Client: The target is a DUF732 domain-containing protein from Synechococcales, possibly just one domain of it. My binder is an 84-residue helical minibinder.

Target sequence: MRSLRLGLAVVLGLATAFSGSSAIAASALLESVKQNPQVAKSLCAEFRKLNSQGVRSSSPQAIAMVARRQGISPSDAEIVITYVVGLHCPDVR

Starting binder: MSEAFEEFLSKLSSSDSRLLRNLISRKEESGSSSFDEKEEEKIDKYFKIAIDDELKVRKLLAILVYFIETGNKDEFKKQLKEIQ

Co-folded model of the target and the binder:
Amino acid sequence: MRSLRLGLAVVLGLATAFSGSSAIAASALLESVKQNPQVAKSLCAEFRKLNSQGVRSSSPQAIAMVARRQGISPSDAEIVITYVVGLHCPDVR
Amino acid sequence: MSEAFEEFLSKLSSSDSRLLRNLISRKEESGSSSFDEKEEEKIDKYFKIAIDDELKVRKLLAILVYFIETGNKDEFKKQLKEIQ
Repeated sequence: MRSLRLGLAVVLGLATAFSGSSAIAASALLESVKQNPQVAKSLCAEFRKLNSQGVRSSSPQAIAMVARRQGISPSDAEIVITYVVGLHCPDVR
Repeated sequence: MSEAFEEFLSKLSSSDSRLLRNLISRKEESGSSSFDEKEEEKIDKYFKIAIDDELKVRKLLAILVYFIETGNKDEFKKQLKEIQ
């Protein structure tokens, strides 16, 4: 069963209760990338290189690369990629 | 209000939509918005602006992901103002 009614109110109503180290780890990772634009620039360059080879930044190959480089899980890598691409290199595919 | 957000969701790739849904499902919903009506109106306005430009859609997605993961309301509003 799926709902397409993930309205804006649901997103804006998300609680920010910090309950564990895993939530803190993900937020700390995004803050680290935000504070260090050199990481974002380096990742954007890698994504553009992959794109020239026909490989998307959302691909398993790109996710594995980021996970390895940043020493993070594949799921966290996907989050980092989405953040970096959207803010720093939204032309990347 | 939610109409702009629904259209935003329709602009996402299947992988981006899946990521966003997964992130939302892992967070507890407060039952009421963290933002007042005036703030929500401004936020909806930015969504309406973004859906006309694929690059802005991706920027907005990144800003949403940041907010969902960090809960940083002030930074979320700051980042939204940078969307043109």

Where does it sit?

Consultant: Its fourth helix lies across target helices bearing Leu30, Ile79, Thr82 and Tyr83, and reaches the tail around Pro90. Other binder residues meet the target's hydrophobic N-terminal stretch. All structures and effects on binding here are computed, not measured.

Client: Each step makes substitutions in the working design, the best binder so far. What about Glu29→Ile in helix 2 with Ser34→Thr in the following loop?

Consultant: The pair is predicted to impair binding severely. Glu29 rests on target Val10, and Ser34 hydrogen-bonds to the backbone of target Leu12. Afterwards the binder has no reliable placement, so neither substitution can be singled out.

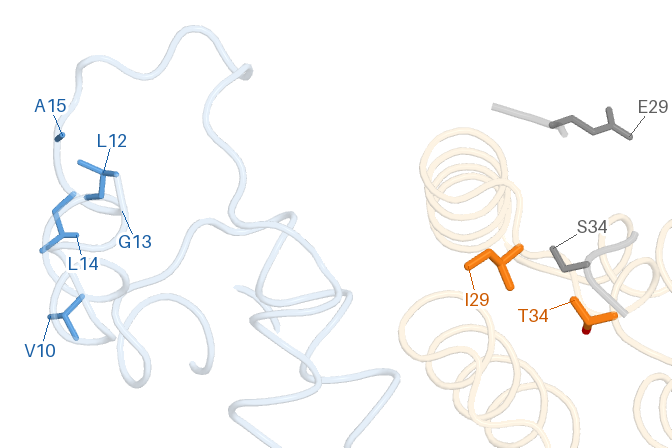
Glu29→Ile and Ser34→Thr near target Val10 and Leu12, with old side chains gray, new ones orange and target residues blue. These views use one predicted model apiece and draw its polar contacts as dashes; the text follows the consensus of the predictions, so the two can differ.

Client: And Ile24→Val, in helix 2?

Consultant: It underperforms badly in silico. Isoleucine lies against target Leu14, whereas the shorter valine finds no lasting partner and the binder docks differently. One lost methyl group hardly explains so large an effect.

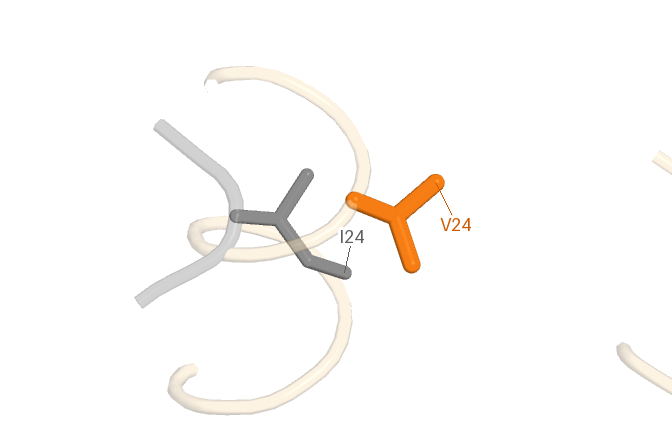
Ile24→Val, with the old binder overlaid on the new pose.

Client: What does Glu69→Val do in helix 4?

Consultant: It is predicted to improve binding and joins the working design. Valine keeps glutamate's contacts with target Leu30 and Ile79 and adds Ala26 and Ser27. This largely nonpolar patch probably suits a compact hydrocarbon better than a carboxylate, which is costly to remove from water.

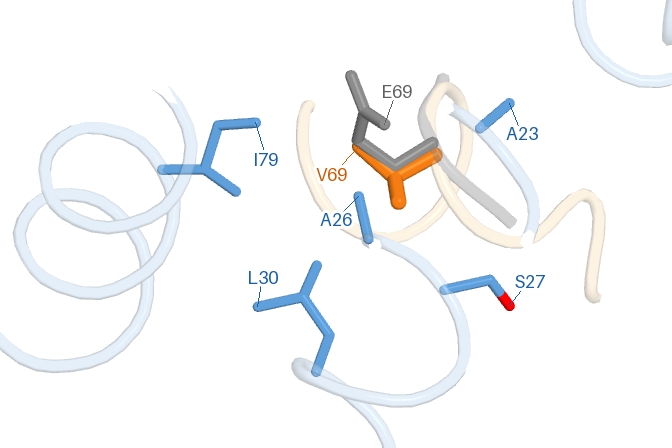
Glu69→Val among target Ala26, Ser27, Leu30 and Ile79.

Client: Suppose we combine Arg26→Glu, Ile43→Tyr and Leu64→Tyr, in helices 2, 3 and 4.

Consultant: Expect a weaker binder. Ile43 touches target Leu8 and Leu12, and Leu64 touches Val11; neither tyrosine keeps those contacts, and the pose shifts. The larger rings may fit poorly. Position 26 has no steady partner either way.

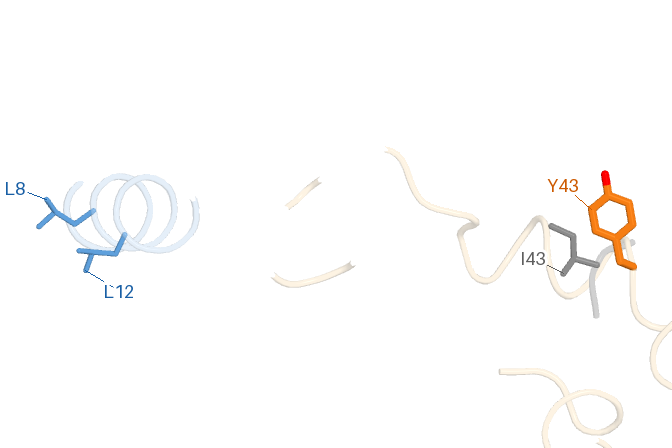
Ile43→Tyr beside target Leu8 and Leu12.

Client: How about Glu29→Ala with Asp52→Lys, in helix 3?

Consultant: They are predicted to be tolerated, without gain, so the working design stands. Alanine gives up the contact with target Val10, which looks dispensable. Position 52 stays off the target with either charge.

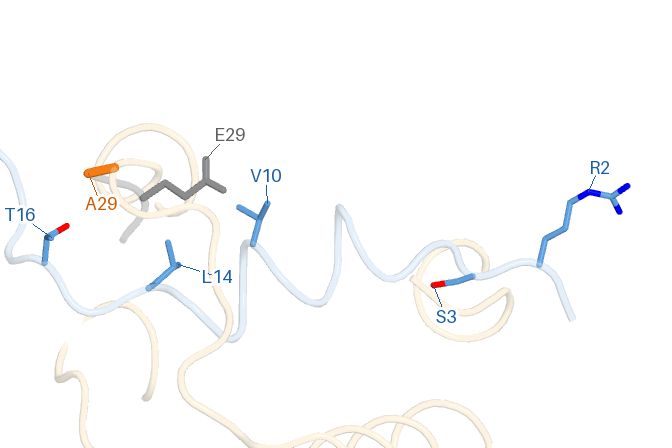
Glu29→Ala near target Val10 and Leu14.

Client: And Val69→Gln?

Consultant: That comes out behind in the prediction. Like glutamate, glutamine meets target Leu30 and Ile79 but misses Ala26 and Ser27. Since it is neutral, removing the charge seems insufficient: valine's shape and nonpolar surface probably matter.

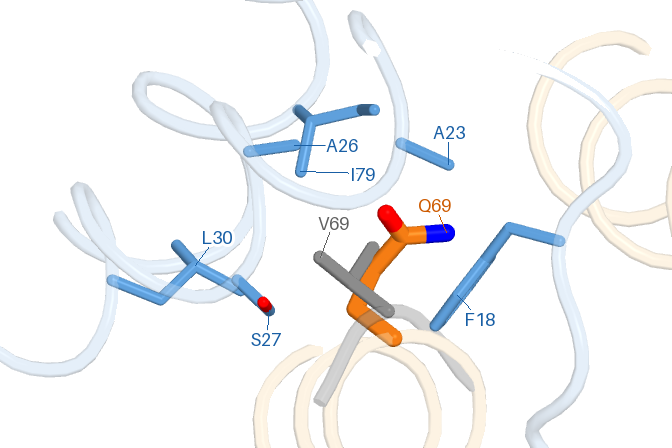
Val69→Gln among target Ala26, Ser27, Leu30 and Ile79.

Client: What of Phe5→Tyr in helix 1, with Leu55→Arg and Phe67→Leu in helix 4?

Consultant: Predicted binding is about level, and they are not kept. Tyrosine retains target Gly7, Leu8 and Val11 and adds Leu6, while Leu67 keeps Ala15 but loses Leu12. Arg55 lies on target Pro90 as leucine does, presumably through its hydrocarbon stem.

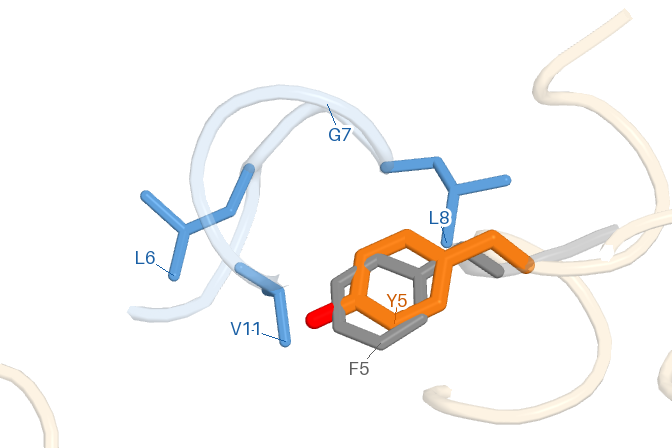
Phe5→Tyr beside target Leu6, Gly7, Leu8 and Val11.

Client: Then Phe5→Ala, Glu29→Asp and, in helix 4, Leu61→Phe?

Consultant: These too are predicted to be tolerated, with nothing to carry forward. Phe61 still meets target Thr82, but Ala5 only grazes Leu8, and Asp29 only grazes Val10 and Leu14. Binder Ile24 also loses Leu14. These N-terminal contacts may therefore contribute little.

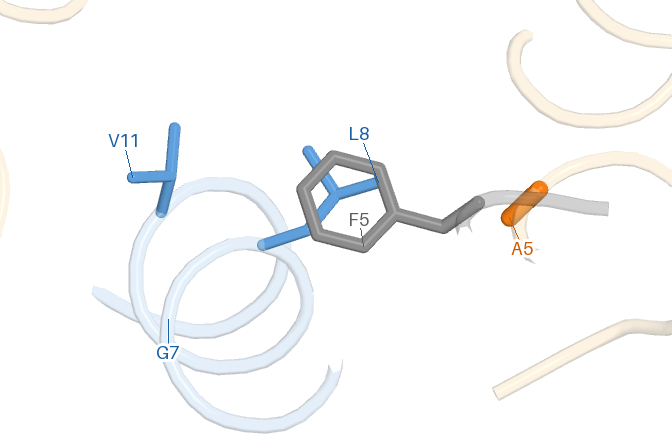
Phe5→Ala near target Gly7, Leu8 and Val11.

Client: What happens with Asp16→Gln in helix 2, Ala62→Gly in helix 4 and Asn72→Gln in the next loop?

Consultant: The set outperforms the working design in silico and is adopted. Ala62 presses against target Tyr83, Gly86 and Leu87, whereas glycine only brushes them. Binder Val65 now reaches Thr82, Thr70 reaches Leu30, and Lys59 trades Leu87 for Pro90. Losing the methyl may let the helix settle closer, though this step cannot separate the substitutions. Both glutamines have little or no target contact.

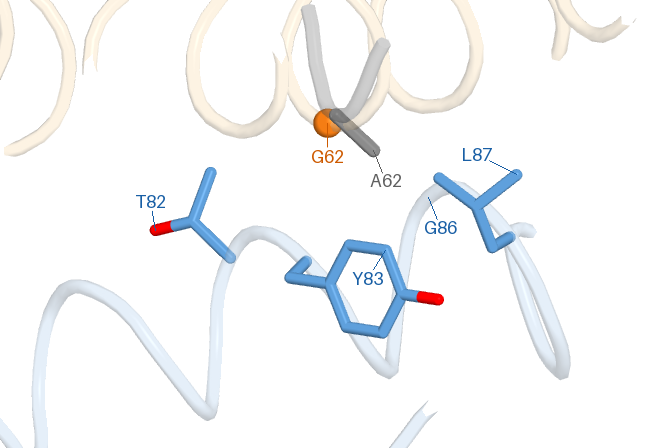
Ala62→Gly facing target Thr82, Tyr83, Gly86 and Leu87.

Client: And Leu19→Glu with Arg21→Tyr, both in helix 2?

Consultant: They are predicted to be very damaging. Leu19 lies against target Glu78 and Thr82. Glutamate keeps both and hydrogen-bonds to Thr82, but brings its negative charge close to Glu78. Repulsion plausibly outweighs the new bond. Position 21 engages nothing steadily before or after, though it could still contribute.

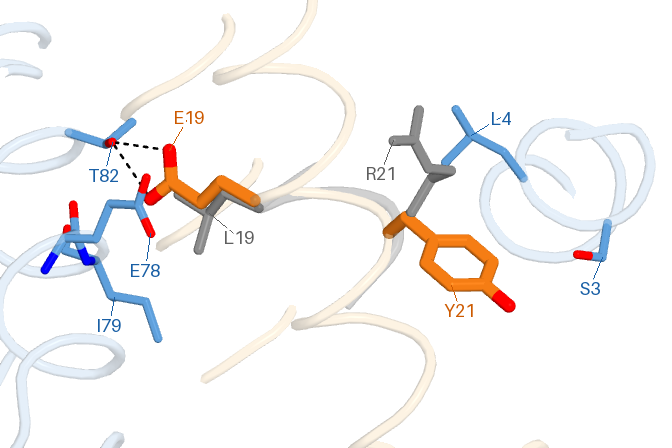
Leu19→Glu and Arg21→Tyr, with target Glu78, Ile79 and Thr82.

Client: How do Glu40→Val in helix 3 and Ile63→Trp in helix 4 fare?

Consultant: They underperform in silico. Valine keeps target Ala9 and adds Leu8, and tryptophan meets Leu87 as isoleucine does. However, binder Val65 loses Thr82, so the bulky ring may disturb how helix 4 sits.

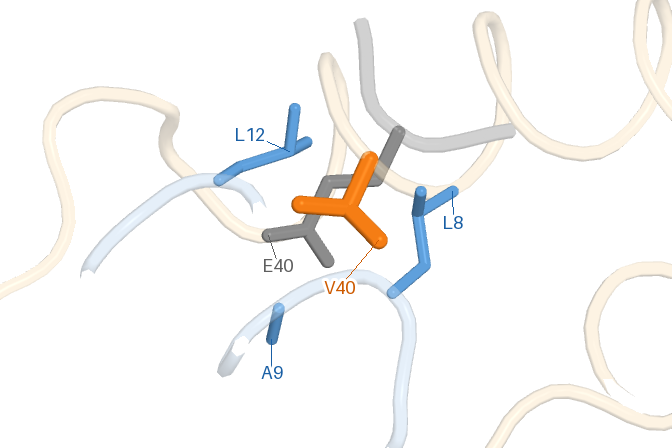
Glu40→Val near target Leu8, Ala9 and Leu12.

Client: What about Ser15→Pro in helix 2, with Ser34→Val?

Consultant: This is expected to be a stronger binder and becomes the working design. Position 15 only skims target Ser58 either way, and valine loses serine's hydrogen bond to the Leu12 backbone. The pose shifts: binder Phe5 leaves the N-terminal stretch and Val65 gains target Ile79. Better seating on the helices may explain it, but neither substitution can take sole credit.

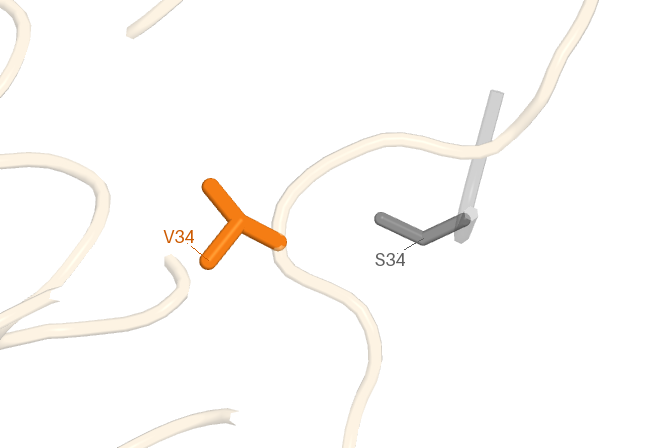
Ser34→Val, with the old binder superimposed on the new pose.

Client: Take Arg18→Val in helix 2, with Arg58→Lys and Lys59→Glu in helix 4.

Consultant: Together they are predicted to impair binding. Valine loses Arg18's salt bridge to target Glu78. Lys58 preserves the hydrogen bonds to the backbone of Pro90 and Val92 but loses Val85, while Glu59 still meets Pro90. Binder Val65 also leaves Ile79. The salt bridge is one likely cause among several.

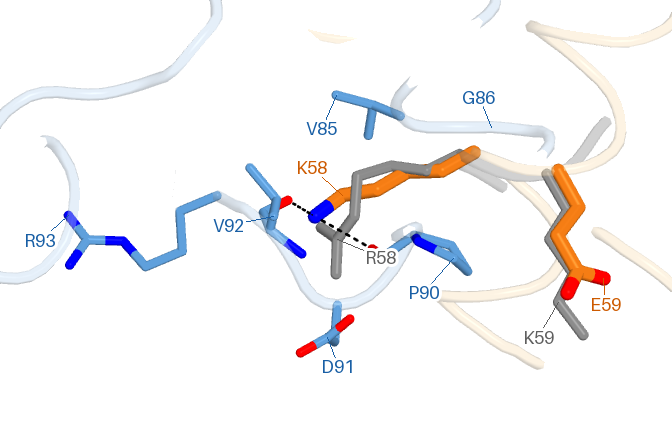
Arg58→Lys and Lys59→Glu near target Val85, Pro90 and Val92.

Client: And Leu61→Tyr alone?

Consultant: It comes out behind in the prediction. Tyrosine still touches target Thr82, but binder Leu19 loses that residue and Tyr66 loses its packing against Glu31. Phenylalanine appears tolerated in an earlier combination, so the hydroxyl may matter more than the ring.

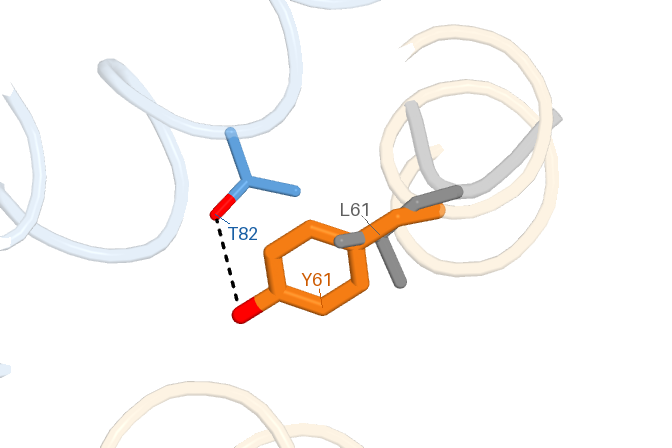
Leu61→Tyr beside target Thr82.

Client: What about Gly62→Phe with Gln72→Arg?

Consultant: A far weaker binder is expected, with no dependable pose. Gly62 sits just off target Thr82, Tyr83, Gly86 and Leu87, probably leaving no room for a ring. Gln72 only brushes Glu31, but arginine's share is unresolved.

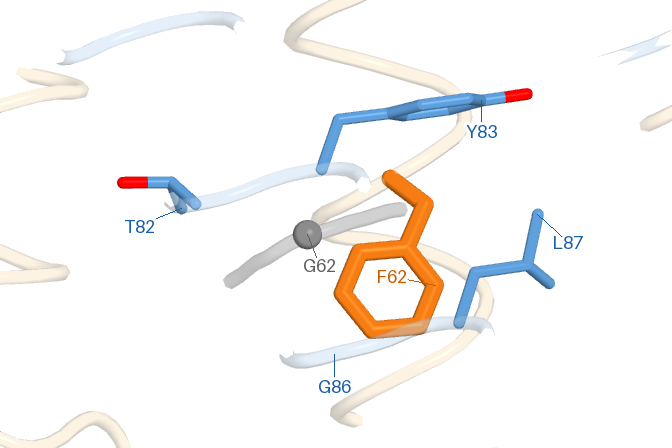
Gly62→Phe facing target Thr82, Tyr83, Gly86 and Leu87.

Client: How does Leu61→Ala compare?

Consultant: The prediction is essentially unchanged, so leucine stays. Alanine scarcely reaches target Thr82, and binder Leu19 loses it too. That contact of Leu19's therefore cannot by itself explain the tyrosine result, and bulk at 61 seems unnecessary.

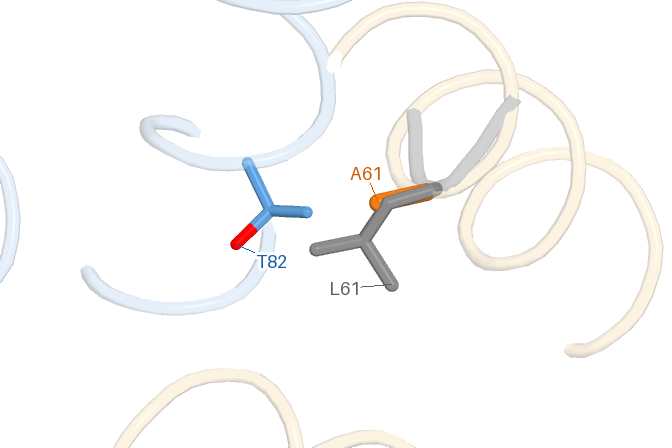
Leu61→Ala beside target Thr82.

Client: And Gly62→Ala?

Consultant: That reversal is predicted to impair binding sharply. Alanine again presses on target Tyr83, Gly86 and Leu87, but the pose shifts, and binder Arg58 loses Val85, Lys59 loses Pro90 and Val65 loses Thr82. This isolates glycine's value in the working design: even a methyl seems to prop the helices apart.

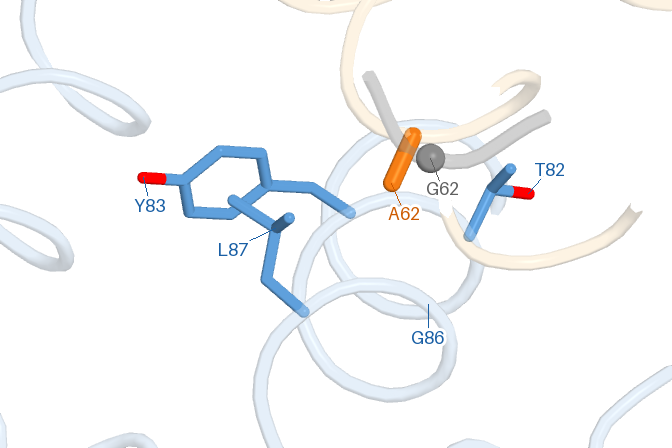
Gly62→Ala facing target Tyr83, Gly86 and Leu87.

Client: What do Arg18→Asn and, in helix 4, Val65→Gly do?

Consultant: They are predicted to be damaging. Asparagine loses the salt bridge to target Glu78, and glycine gives up valine's packing on Ile79 and Thr82, merely grazing Ile79. The binder shifts, gaining a salt bridge from Arg26 to target Asp76 but losing Glu54's to Arg93. Either substitution could be responsible.

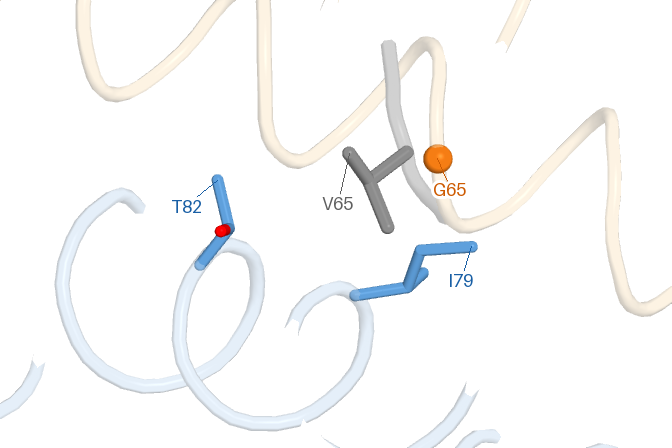
Val65→Gly near target Ile79 and Thr82.

Client: And Leu23→Phe, in helix 2?

Consultant: It falls far behind in the prediction. Both side chains meet target Ile79, but with phenylalanine, binder Leu19 loses Glu78 and Thr82, and Val65 loses Ile79. The rigid ring probably crowds out its neighbors.

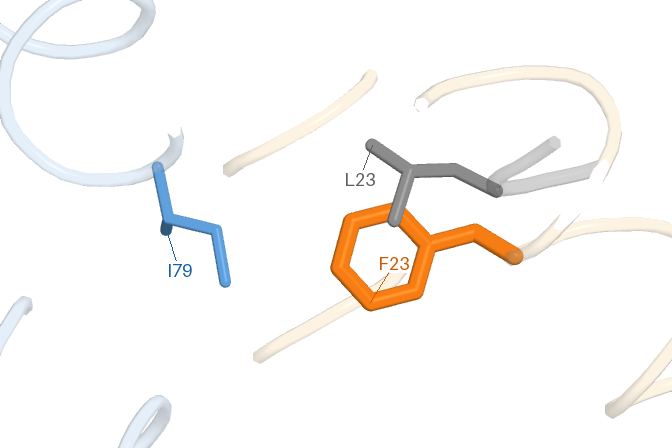
Leu23→Phe beside target Ile79.

Client: Which design is best overall?

Consultant: The one carrying Ser15→Pro, Asp16→Gln, Ser34→Val, Ala62→Gly, Glu69→Val and Asn72→Gln. It far outperforms the starting binder in silico, with a confidently modelled interface.

Final binder: MSEAFEEFLSKLSSPQSRLLRNLISRKEESGSSVFDEKEEEKIDKYFKIAIDDELKVRKLLGILVYFIVTGQKDEFKKQLKEIQ

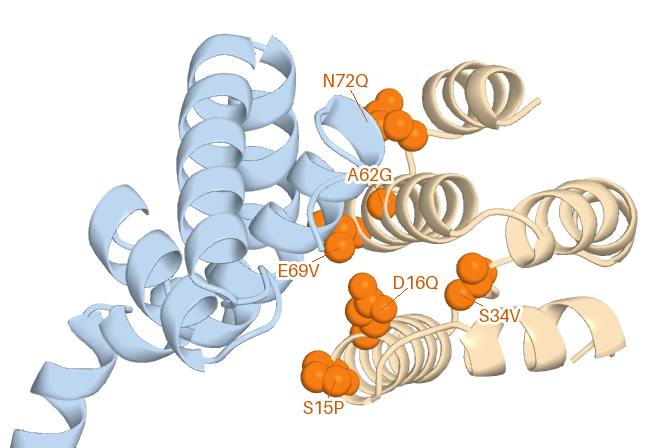
The final complex, with the target pale blue, the binder pale orange and side chains that differ from the start as orange spheres.

Client: So what does this target want from a binder?

Consultant: The predictions favor a closely seated helix 4. The clearest preferences are glycine at 62, facing target Tyr83, Gly86 and Leu87, and compact, nonpolar valine at 69, against Ala26, Ser27, Leu30 and Ile79. Binder Leu19, Leu23 and Val65 supply moderately sized aliphatic packing around target Ile79 and Thr82.

Polar contacts border this core, though none is tested alone. Binder Arg18 pairs with target Glu78 and Glu54 with Arg93, while Arg58 hydrogen-bonds to the tail's backbone and Tyr66 to Glu31. The final design has no steady contact with the N-terminal stretch.

The predictions argue against alanine or anything larger at 62, long polar residues at 69, phenylalanine at 23, tyrosine at 61 and probably negative charge near target Glu78. Valine at 24 also fares badly, for unclear reasons. Here, extra bulk tends to help less than letting the helices meet closely.